The target is a DUF2470 domain-containing protein from Microbacterium.

Target sequence: MTLHFEADVVHAVLAHLNDDHAEASRAIVHAFADATASDVSMVGLDGDGGDWEYTDAAGDVVHTRIPWPHEVTERDEVRDTFDALHARARERLGGRPHSR

Starting antibody Fv, with heavy (HC) and light (LC) chains each numbered sequentially: VH: EVQLVQSGAEVKKPGSSVKVSCKASGGTFSLSSISWVRQAPGQGLEWMGGILLTFRQTNYAQKFQGRVTITADESTSTAYMELSSLRSEDTAVYYCARQPLYLKNQPPSWGQGTLVTVSS VL: NFMLTQPHSVSESPGKTVTISCTRSSGSIGDSAVYWYQQRPGSAPTTVIYRNNQRPSGVPDRFSGSIDSSSNSASLTISGLKTEDEADYYCQSYDNSVDSVVFGGGTKLTVL

Structure prediction before any mutation:
């Protein structure tokens, strides 16, 4: 059973992650969806995963959903789970810094 | 409107602790970011730590790690900063600052400041 | 960890324009939102720019913020300077590698 957050909770989470952790979202999308992605932003989340949008190599806007490493059952787990997904993304990319 | 009211000025002896409160009104307290920032006489702003209540995540500046504790009580919409093992160099005005993250069009608000004087 | 560097002081005449720089020492200035605070003597800081270029209600439109990726810096621009603009100005950003807030050293603006 997927935990869904209230709209204002989602807005607060997205504001912080997009304002101050955009680099992590780029890594996550590059590792698990499209290594050529540009203009990456997070657009949603629930207890099972996060949702991102990006521009692909053809110039199309793509929505992708990437599951959390572990199910989130309450709000205060979201940050640790996001960090865990980011860490997995960095391992998959070989730990090399990369900015597009 | 978001407002922050801090506890009153304190005079402390070296080696003691101080706990400054910051009561928030307006908006949803649990979806805010709250920072603690100090300013010694004639000096700039120095971040001590903060609490991102959306995630219940607390972070501290390395300089203060081990001496500062930041907590919050959601039932009273109040954040706290406790600084231990006080020295004369800790004499400063201590500010809280709050950003209501759920409202993208709202800027950070600052408390009025709390003067803490550490003297023997 | 990065630092934000501001000039120690700037001065300019009433009616003129001043720009206060805020340069990030490592990583990209665009990686985190930038905030600008005004502090008059004896007072708490107030926000004049948030999220790079957003102006709070009640802040005059002669205050503006910008980001320049080529110089890895943010700027606060104040046009039509008034004597009431004389204050200390601080930039702030966020270091996501250590989840810490970073302040610039501050800039004293004198209006002469």
């Amino acid at each position: 059973m997927t935990l869904h957050f209230e709209a204002d909770v989602v807005h607060a989470v997205l504001a912080h992650l997009n304002d101050d952790h955009a680099e992590a979202s780029r890594a996550i999308v590059h590792a698990f969806a499209d290594a050529t992605a540009s203009d990456v932003s997070m657009v949603g989340l629930d207890g099972d995963g996060g949702d991102w949008e990006y521009t692909d190599a053809a110039g199309d806007v793509v929505h992708t959903r990437i599951p959390w490493p572990h199910e989130v059952t309450e709000r205060d787990e979201v940050r640790d789970t996001f960090d865990a997904l980011h860490a997995r993304a960095r391992e998959r990319l070989g730990g090399r810094p990369h900015s597009r | 409107e978001v407002q922050l009211v801090q506890s009153g000025a304190e005079v402390k002896k070296p080696g003691s602790s101080v706990k400054v409160s910051c009561k928030a009104s307006g908006g949803t307290f649990s979806l805010s970011s709250i920072s603690w920032v100090r300013q010694a006489p004639g000096q700039g702003l120095e971040w001590m730590g903060g609490i991102l209540l959306t995630f219940r995540q607390t972070n501290y500046a390395q300089k203060f790690q081990g001496r500062v504790t930041i907590t919050a009580d959601e039932s009273t919409s109040t954040a706290y900063m406790e600084l231990s093992s006080l020295r004369s160099e800790d004499t400063a005005v201590y500010y809280c600052a709050r950003q209501p993250l759920y409202l993208k069009n709202q800027p950070p608000s600052w408390g009025q400041g709390t003067l803490v004087t550490v003297s023997s | 960890n990065f630092m934000l560097t501001q000039p120690h002081s700037v001065s300019e005449s009433p009616g003129k324009t001043v720009t206060i720089s805020c340069t990030r020492s490592s990583g990209s200035i665009g990686d985190s939102a930038v905030y600008w605070y005004q502090q008059r003597p004896g007072s708490a800081p107030t926000t004049v720019i948030y999220r790079n270029n957003q102006r709070p209600s009640g802040v005059p439109d002669r205050f503006s913020g910008s980001i320049d990726s080529s110089s890895n810096s943010a700027s606060l621009t104040i046009s039509g300077l008034k004597t009431e603009d004389e204050a200390d100005y601080y930039c702030q950003s966020y270091d996501n590698s250590v989840d810490s807030v970073v302040f610039g050293g501050g800039t004293k603006l004198t209006v002469l």

Every structure and outcome here is a prediction, and none rests on a binding measurement.

## Variant 1

LC R51Y + Y94K scores below the starting design, which remains the parent sequence. In the parent, LC R51 in CDR-L2 forms a salt bridge with target D19, and LC Y94 in CDR-L3 lies against target H16 and D20. The model cannot place the variant reliably, so its contacts are unknown. Losing either the charge pair or the aromatic surface could account for the decline.

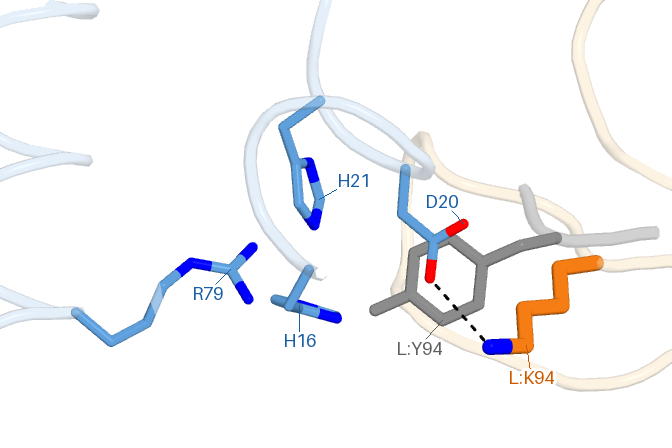
LC Y94K is shown near target H16, D20 and H21, with the old side chain gray, the new one orange and target residues blue. Throughout, dashed lines are the polar contacts of just the one model drawn; the description keeps to bonds found in a majority of the models.

## Variant 2

HC L31F + Y102W is computed to be strongly unfavorable. HC L31 in CDR-H1 sits against target D8, V9 and A12, while HC Y102 in CDR-H3 meets target D8. Both replacements are bulkier and may not fit beside this helix, although there is no dependable model of the complex to show a clash.

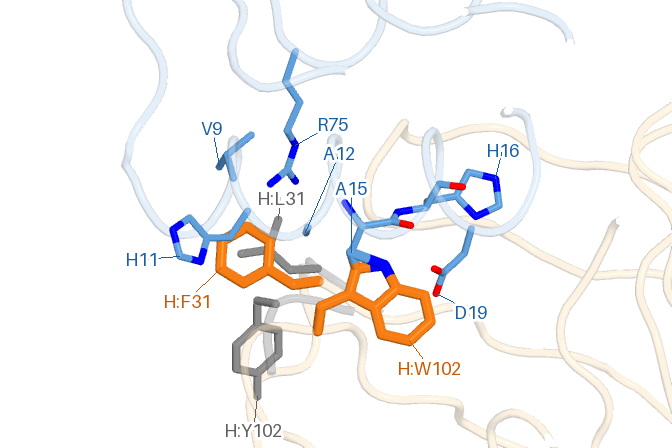
HC L31F + Y102W appears with target V9, H11, A12 and A15.

## Variant 3

By the model, LC D31N + S32R is far less likely to bind than the parent sequence. In CDR-L1, LC D31 pairs with target R26 despite lying near the like-charged target E23, and LC S32 only grazes target D19 and D20. The variant's position is uncertain. Removing an acid and adding a long basic side chain may make the loop a poor neighbor for target R26.

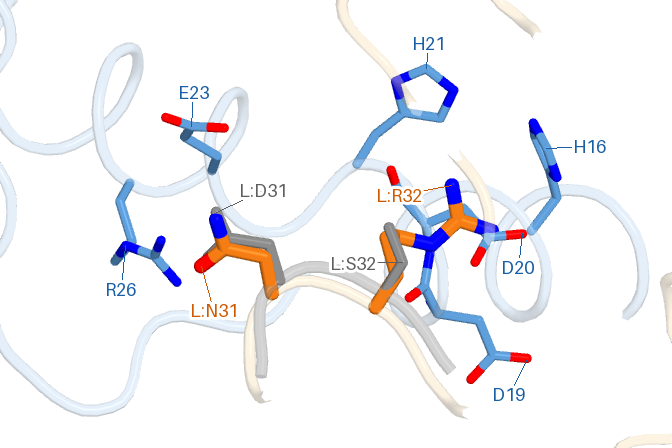
LC D31N + S32R is overlaid on the parent's pose beside target D19, D20, E23 and R26.

## Variant 4

HC F55D + Y102P scores far below the parent sequence. HC F55 in CDR-H2 covers a patch formed by target V13, H16, L17, V78 and R79. Aspartate would bring a charge to this largely nonpolar surface, while proline removes the HC Y102 ring from target D8 and restricts the CDR-H3 backbone. Either might explain why no convincing complex emerges.

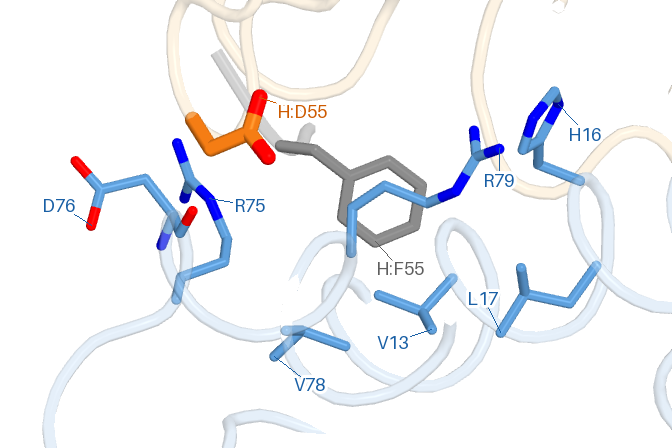
HC F55D is superimposed on the parent's pose among target V13, H16, L17, V78 and R79.

## Variant 5

The pair LC D31Y + S32K is computed to be highly unfavorable, and its docking is unresolved. As in variant 3, the acid that pairs with target R26 disappears and a small serine becomes long and positive. The shared outcome suggests that CDR-L1 tolerates this combination poorly, but does not separate charge from size.

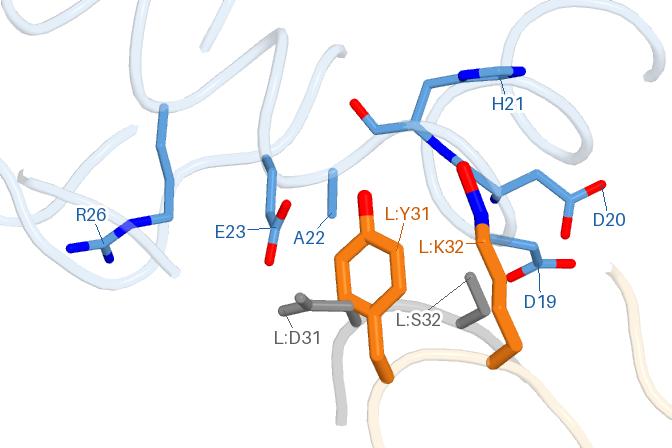
LC D31Y + S32K is drawn with target D19, D20, E23 and R26.

## Variant 6

HC F55L + L101F scores above the parent sequence and replaces it. HC L55 keeps contact with target V13, V78 and R79 but no longer reaches H16 or L17. In CDR-H3, HC L101 touches only target A12, whereas the phenylalanine extends along the helix to A15 and H16 as well.

Elsewhere, HC R56 loses its salt bridge to target D76, HC Y102 eases away from target D8, and LC Y94 leaves target H16. The wider CDR-H3 contact may offset these losses, but neither change is tested alone.

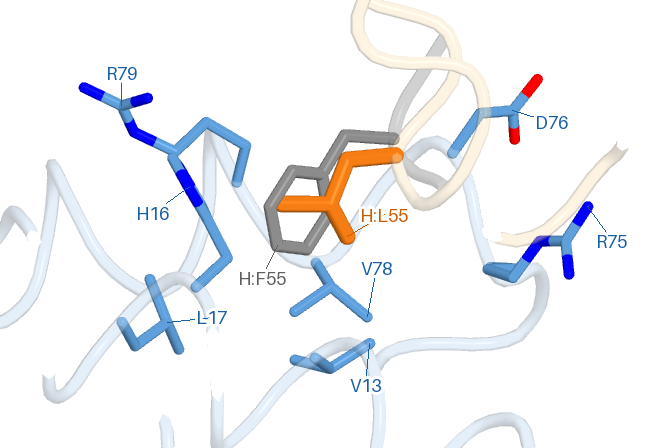
HC F55L is shown among target V13, H16, L17, V78 and R79.

## Variant 7

With HC L31Y + LC S32Y, predicted binding becomes much less likely. Large rings replace the leucine beside target D8, V9 and A12 and the serine at the edge of target D19 and D20. No trustworthy placement results. Crowding is a reasonable inference, consistent with the bulky replacements in variants 2, 3 and 5.

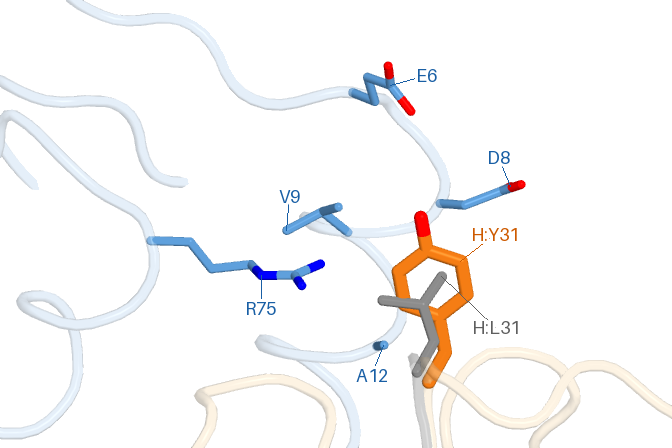
HC L31Y appears beside target D8, V9 and A12.

## Variant 8

HC L52K + LC A33S scores far below the parent sequence. HC L52 in CDR-H2 rests on target H16, and LC A33 in CDR-L1 shares a main-chain hydrogen bond with target D19. Serine can in principle keep that bond, whereas lysine puts a charge in place of a nonpolar contact. Lysine is thus the likelier culprit, though the modelled complex is too uncertain to confirm it.

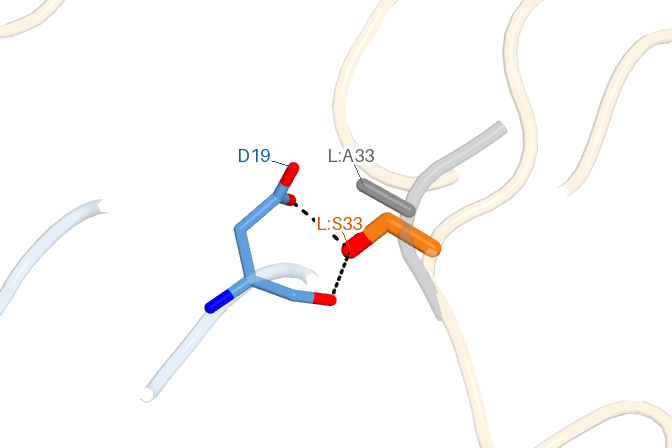
LC A33S is shown next to target D19.

## Variant 9

The computed effect of HC R56G + LC D99G is severely unfavorable. HC R56 in CDR-H2 touches target D76 while lying near the positive target R75, and LC D99 in CDR-L3 forms a salt bridge with target R79. The variant has no well-defined binding mode. Glycine removes both side chains and loosens the loops, which probably costs more than any relief from repulsion.

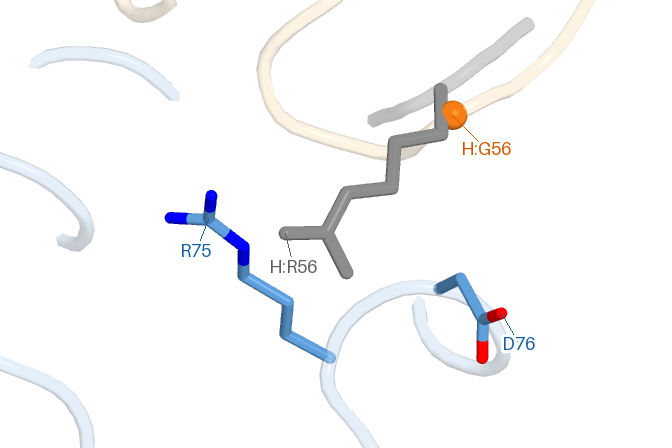
HC R56G is drawn with target R75 and D76.

## Variant 10

HC L55F + Q57L scores about level with the parent sequence and is not carried forward. Phenylalanine regains target H16 and L17. Nearby in CDR-H2, HC L57 still leans on target R79 but lacks the amide through which glutamine hydrogen bonds to it. A packing gain and a polar loss may cancel, or both may be small.

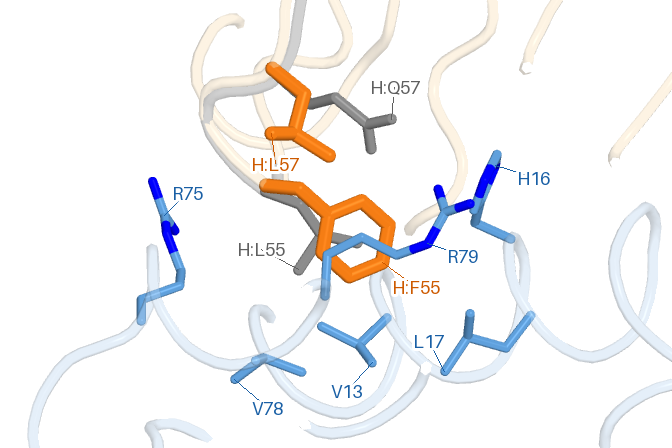
HC L55F + Q57L appears with target V13, H16, L17 and R79.

## Variant 11

HC Y102D + LC S28N is computed to be favorable and becomes the parent sequence. HC Y102 only skims target D8, H11 and A12, whereas HC D102 makes a backbone-mediated hydrogen bond with target H11. Its neighbor HC L103 also settles against that histidine, and LC D31 comes close to the like charge of target E23.

LC position 28, in CDR-L1, has no consistent target contact with either side chain. The contacts therefore point to a better-seated CDR-H3, without excluding an indirect contribution from LC N28.

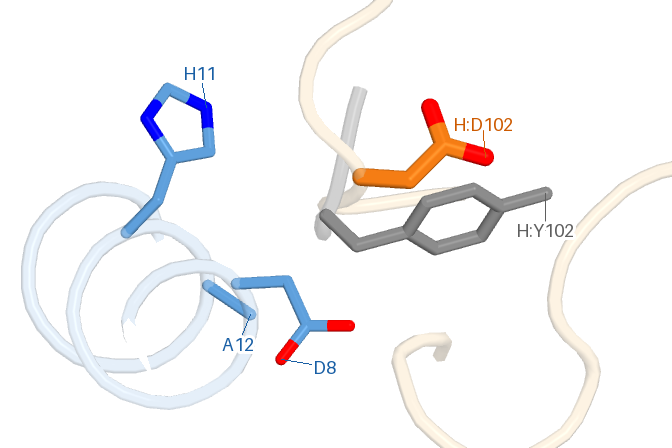
HC Y102D is shown beside target D8, H11 and A12.

## Variant 12

The model rates HC F101P + LC S32N less likely to bind. HC F101 spans target A12, A15 and H16, but proline scarcely reaches A12. LC N32 gives up serine's faint contact with target D19 and D20. The HC D102 bond to target H11 and the packing of LC A33 against target D19 also vanish, suggesting a looser fit along the helix.

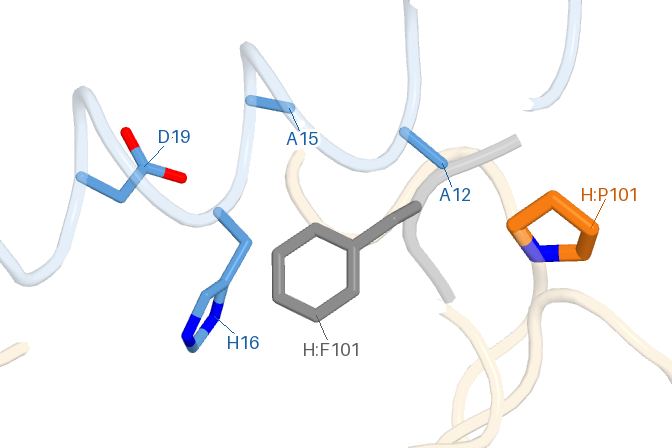
HC F101P is drawn with target A12, A15, H16 and D19.

## Variant 13

LC D31S + A33S scores below the parent sequence. LC S31 replaces a like-charge encounter with target E23 by a hydrogen bond and close packing. LC S33 keeps the main-chain bond to target D19 and trades alanine's packing for another hydrogen bond. These contacts do not readily explain the decline, though a new hydrogen bond often gains little when it displaces one to water.

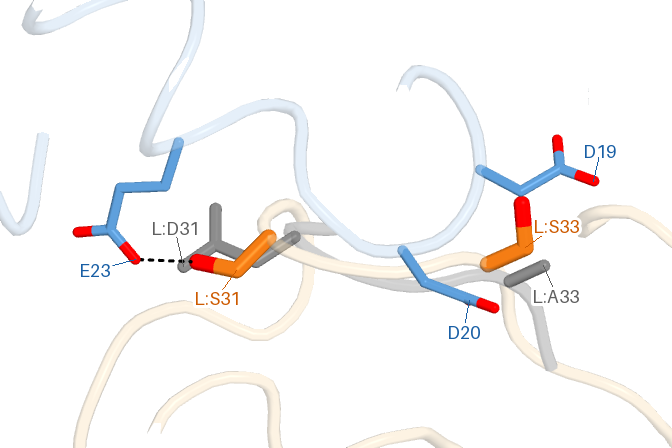
LC D31S + A33S appears with target D19, D20 and E23.

## Variant 14

HC L55F + LC N96S is more likely to bind, by the model, and both changes enter the parent sequence. The ring again adds target H16 and L17 to the surface that leucine covers. In CDR-L3, LC S96 stays against target H21 but loses asparagine's hydrogen bond to the target D20 backbone. HC Q57 packs less against target R79, and HC D102 loses its bond to target H11.

Variant 10 restores the same ring with no net benefit. The difference could lie in keeping HC Q57, in adding LC S96, or in the changes inherited from variant 11.

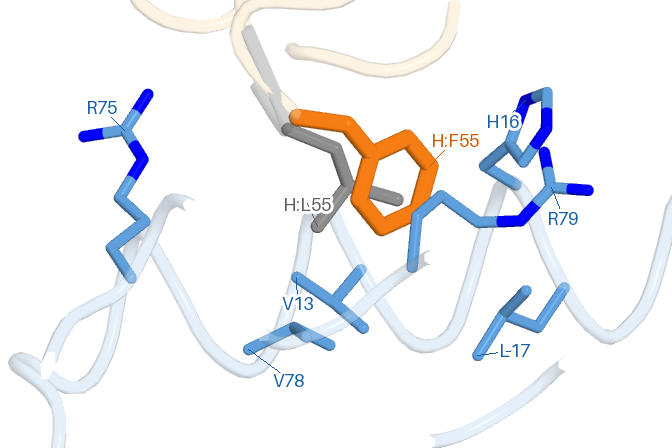
HC L55F is shown among target V13, H16, L17, V78 and R79.

## Variant 15

HC L52I + F101L is computed to be favorable, giving a new parent sequence. HC I52 meets target H16 just as leucine does. HC F101 in the outgoing parent lies over target A15, H16 and D19, while the smaller HC L101 contacts target A12 and H16.

The LC gains contacts too: LC A33 makes a backbone hydrogen bond with target D20, LC Y94 returns to target H16, and LC D99 hydrogen bonds to target H21. Variant 6 improves with the opposite change at HC 101, so the preferred size there may depend on the residues at HC 52 and 55.

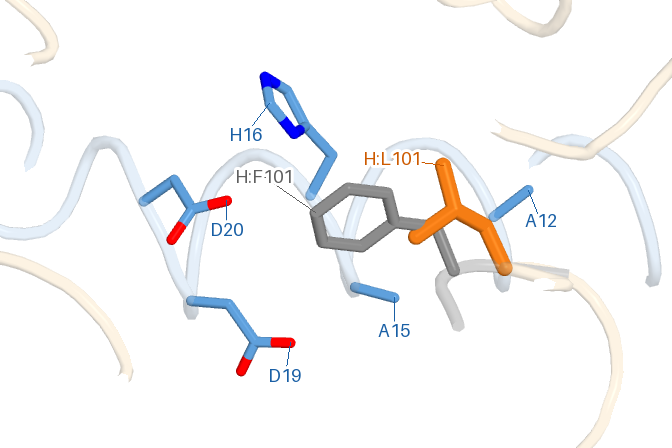
HC F101L is drawn beside target A12, A15, H16 and D19.

## Variant 16

HC I52Q + T54R scores far below the parent sequence. In CDR-H2, HC T54 fits against target A12 and V13 and forms a backbone-mediated hydrogen bond with target R75. Arginine may be too long for this space and be repelled by that residue, while glutamine makes the contact with target H16 more polar. The variant cannot be docked with confidence, leaving both explanations open.

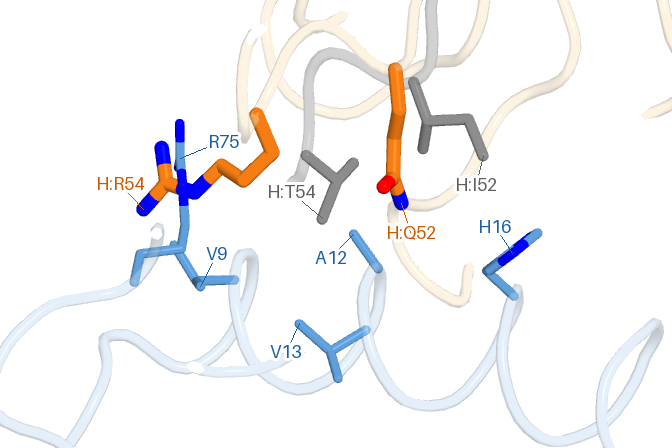
HC I52Q + T54R is overlaid on the parent's pose near target A12, V13, H16 and R75.

## Variant 17

LC Y94T + S96T is computed to be strongly unfavorable. LC T94 still touches target D20 but falls short of target H16, which tyrosine reaches. LC T96 adds target D20 to serine's contact with target H21, while LC A33 loses its backbone bond to target D20. The missing ring is a plausible cause, as is a shift imposed by the branched threonine at LC 96.

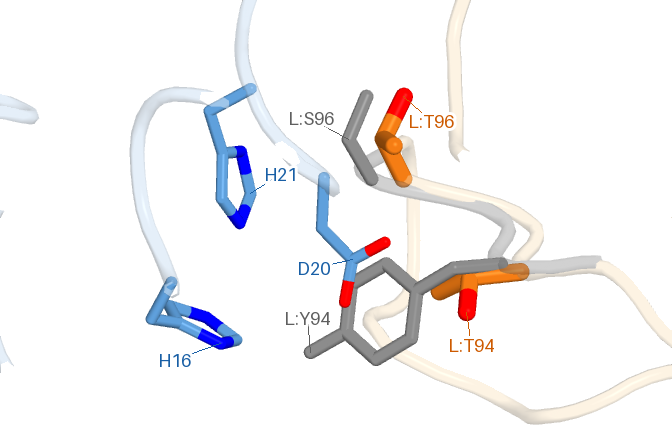
LC Y94T + S96T appears with target H16, D20 and H21.

## What the predictions favor

Variant 15 is the best design overall, scoring far above the start with a confidently predicted interface. It carries HC L52I + Y102D and LC S28N + N96S, with HC F55 and L101 back at their starting identities.

Final sequence: VH: EVQLVQSGAEVKKPGSSVKVSCKASGGTFSLSSISWVRQAPGQGLEWMGGIILTFRQTNYAQKFQGRVTITADESTSTAYMELSSLRSEDTAVYYCARQPLDLKNQPPSWGQGTLVTVSS VL: NFMLTQPHSVSESPGKTVTISCTRSSGNIGDSAVYWYQQRPGSAPTTVIYRNNQRPSGVPDRFSGSIDSSSNSASLTISGLKTEDEADYYCQSYDSSVDSVVFGGGTKLTVL

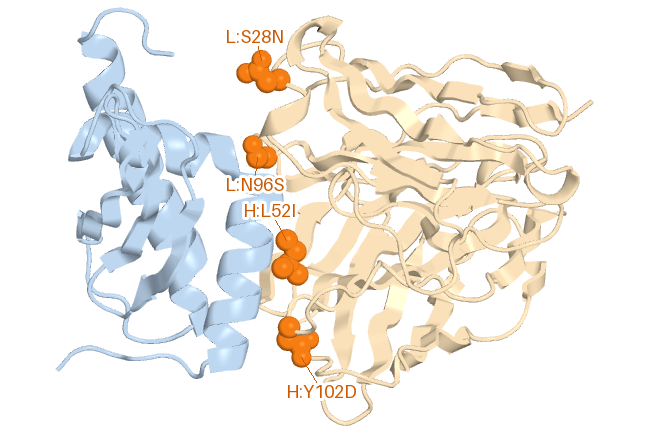
The whole final complex shows the target in pale blue, the binder in pale orange and the side chains that differ from the start as orange spheres.

The predictions favor closely fitted, mostly nonpolar side chains on the helical surface around target A12, V13 and H16. HC L31, I52 and L101 supply aliphatic contacts, HC T54 is compact, and HC F55 and LC Y94 bring aromatic rings to target H16. Leucine and phenylalanine are both tolerated at HC 55 and 101 and are best chosen together.

Around this core, the favored design matches the target's charges: LC R51 with target D19, LC D31 with target R26, LC D99 with target R79, and HC R56 with target D76. HC Q57 adds a hydrogen bond to target R79, and the small LC A33 holds its backbone against target D19. Short polar residues suit HC 102 and LC 32 and 96.

Because the changes come in pairs, warnings about single positions remain inferences. The predictions argue against large rings at HC 31, bulky or basic residues at LC 32, polar replacements at HC 52, charges at HC 54 or 55, and proline in CDR-H3. They also disfavor giving up the LC Y94 ring or the side chains that form salt bridges.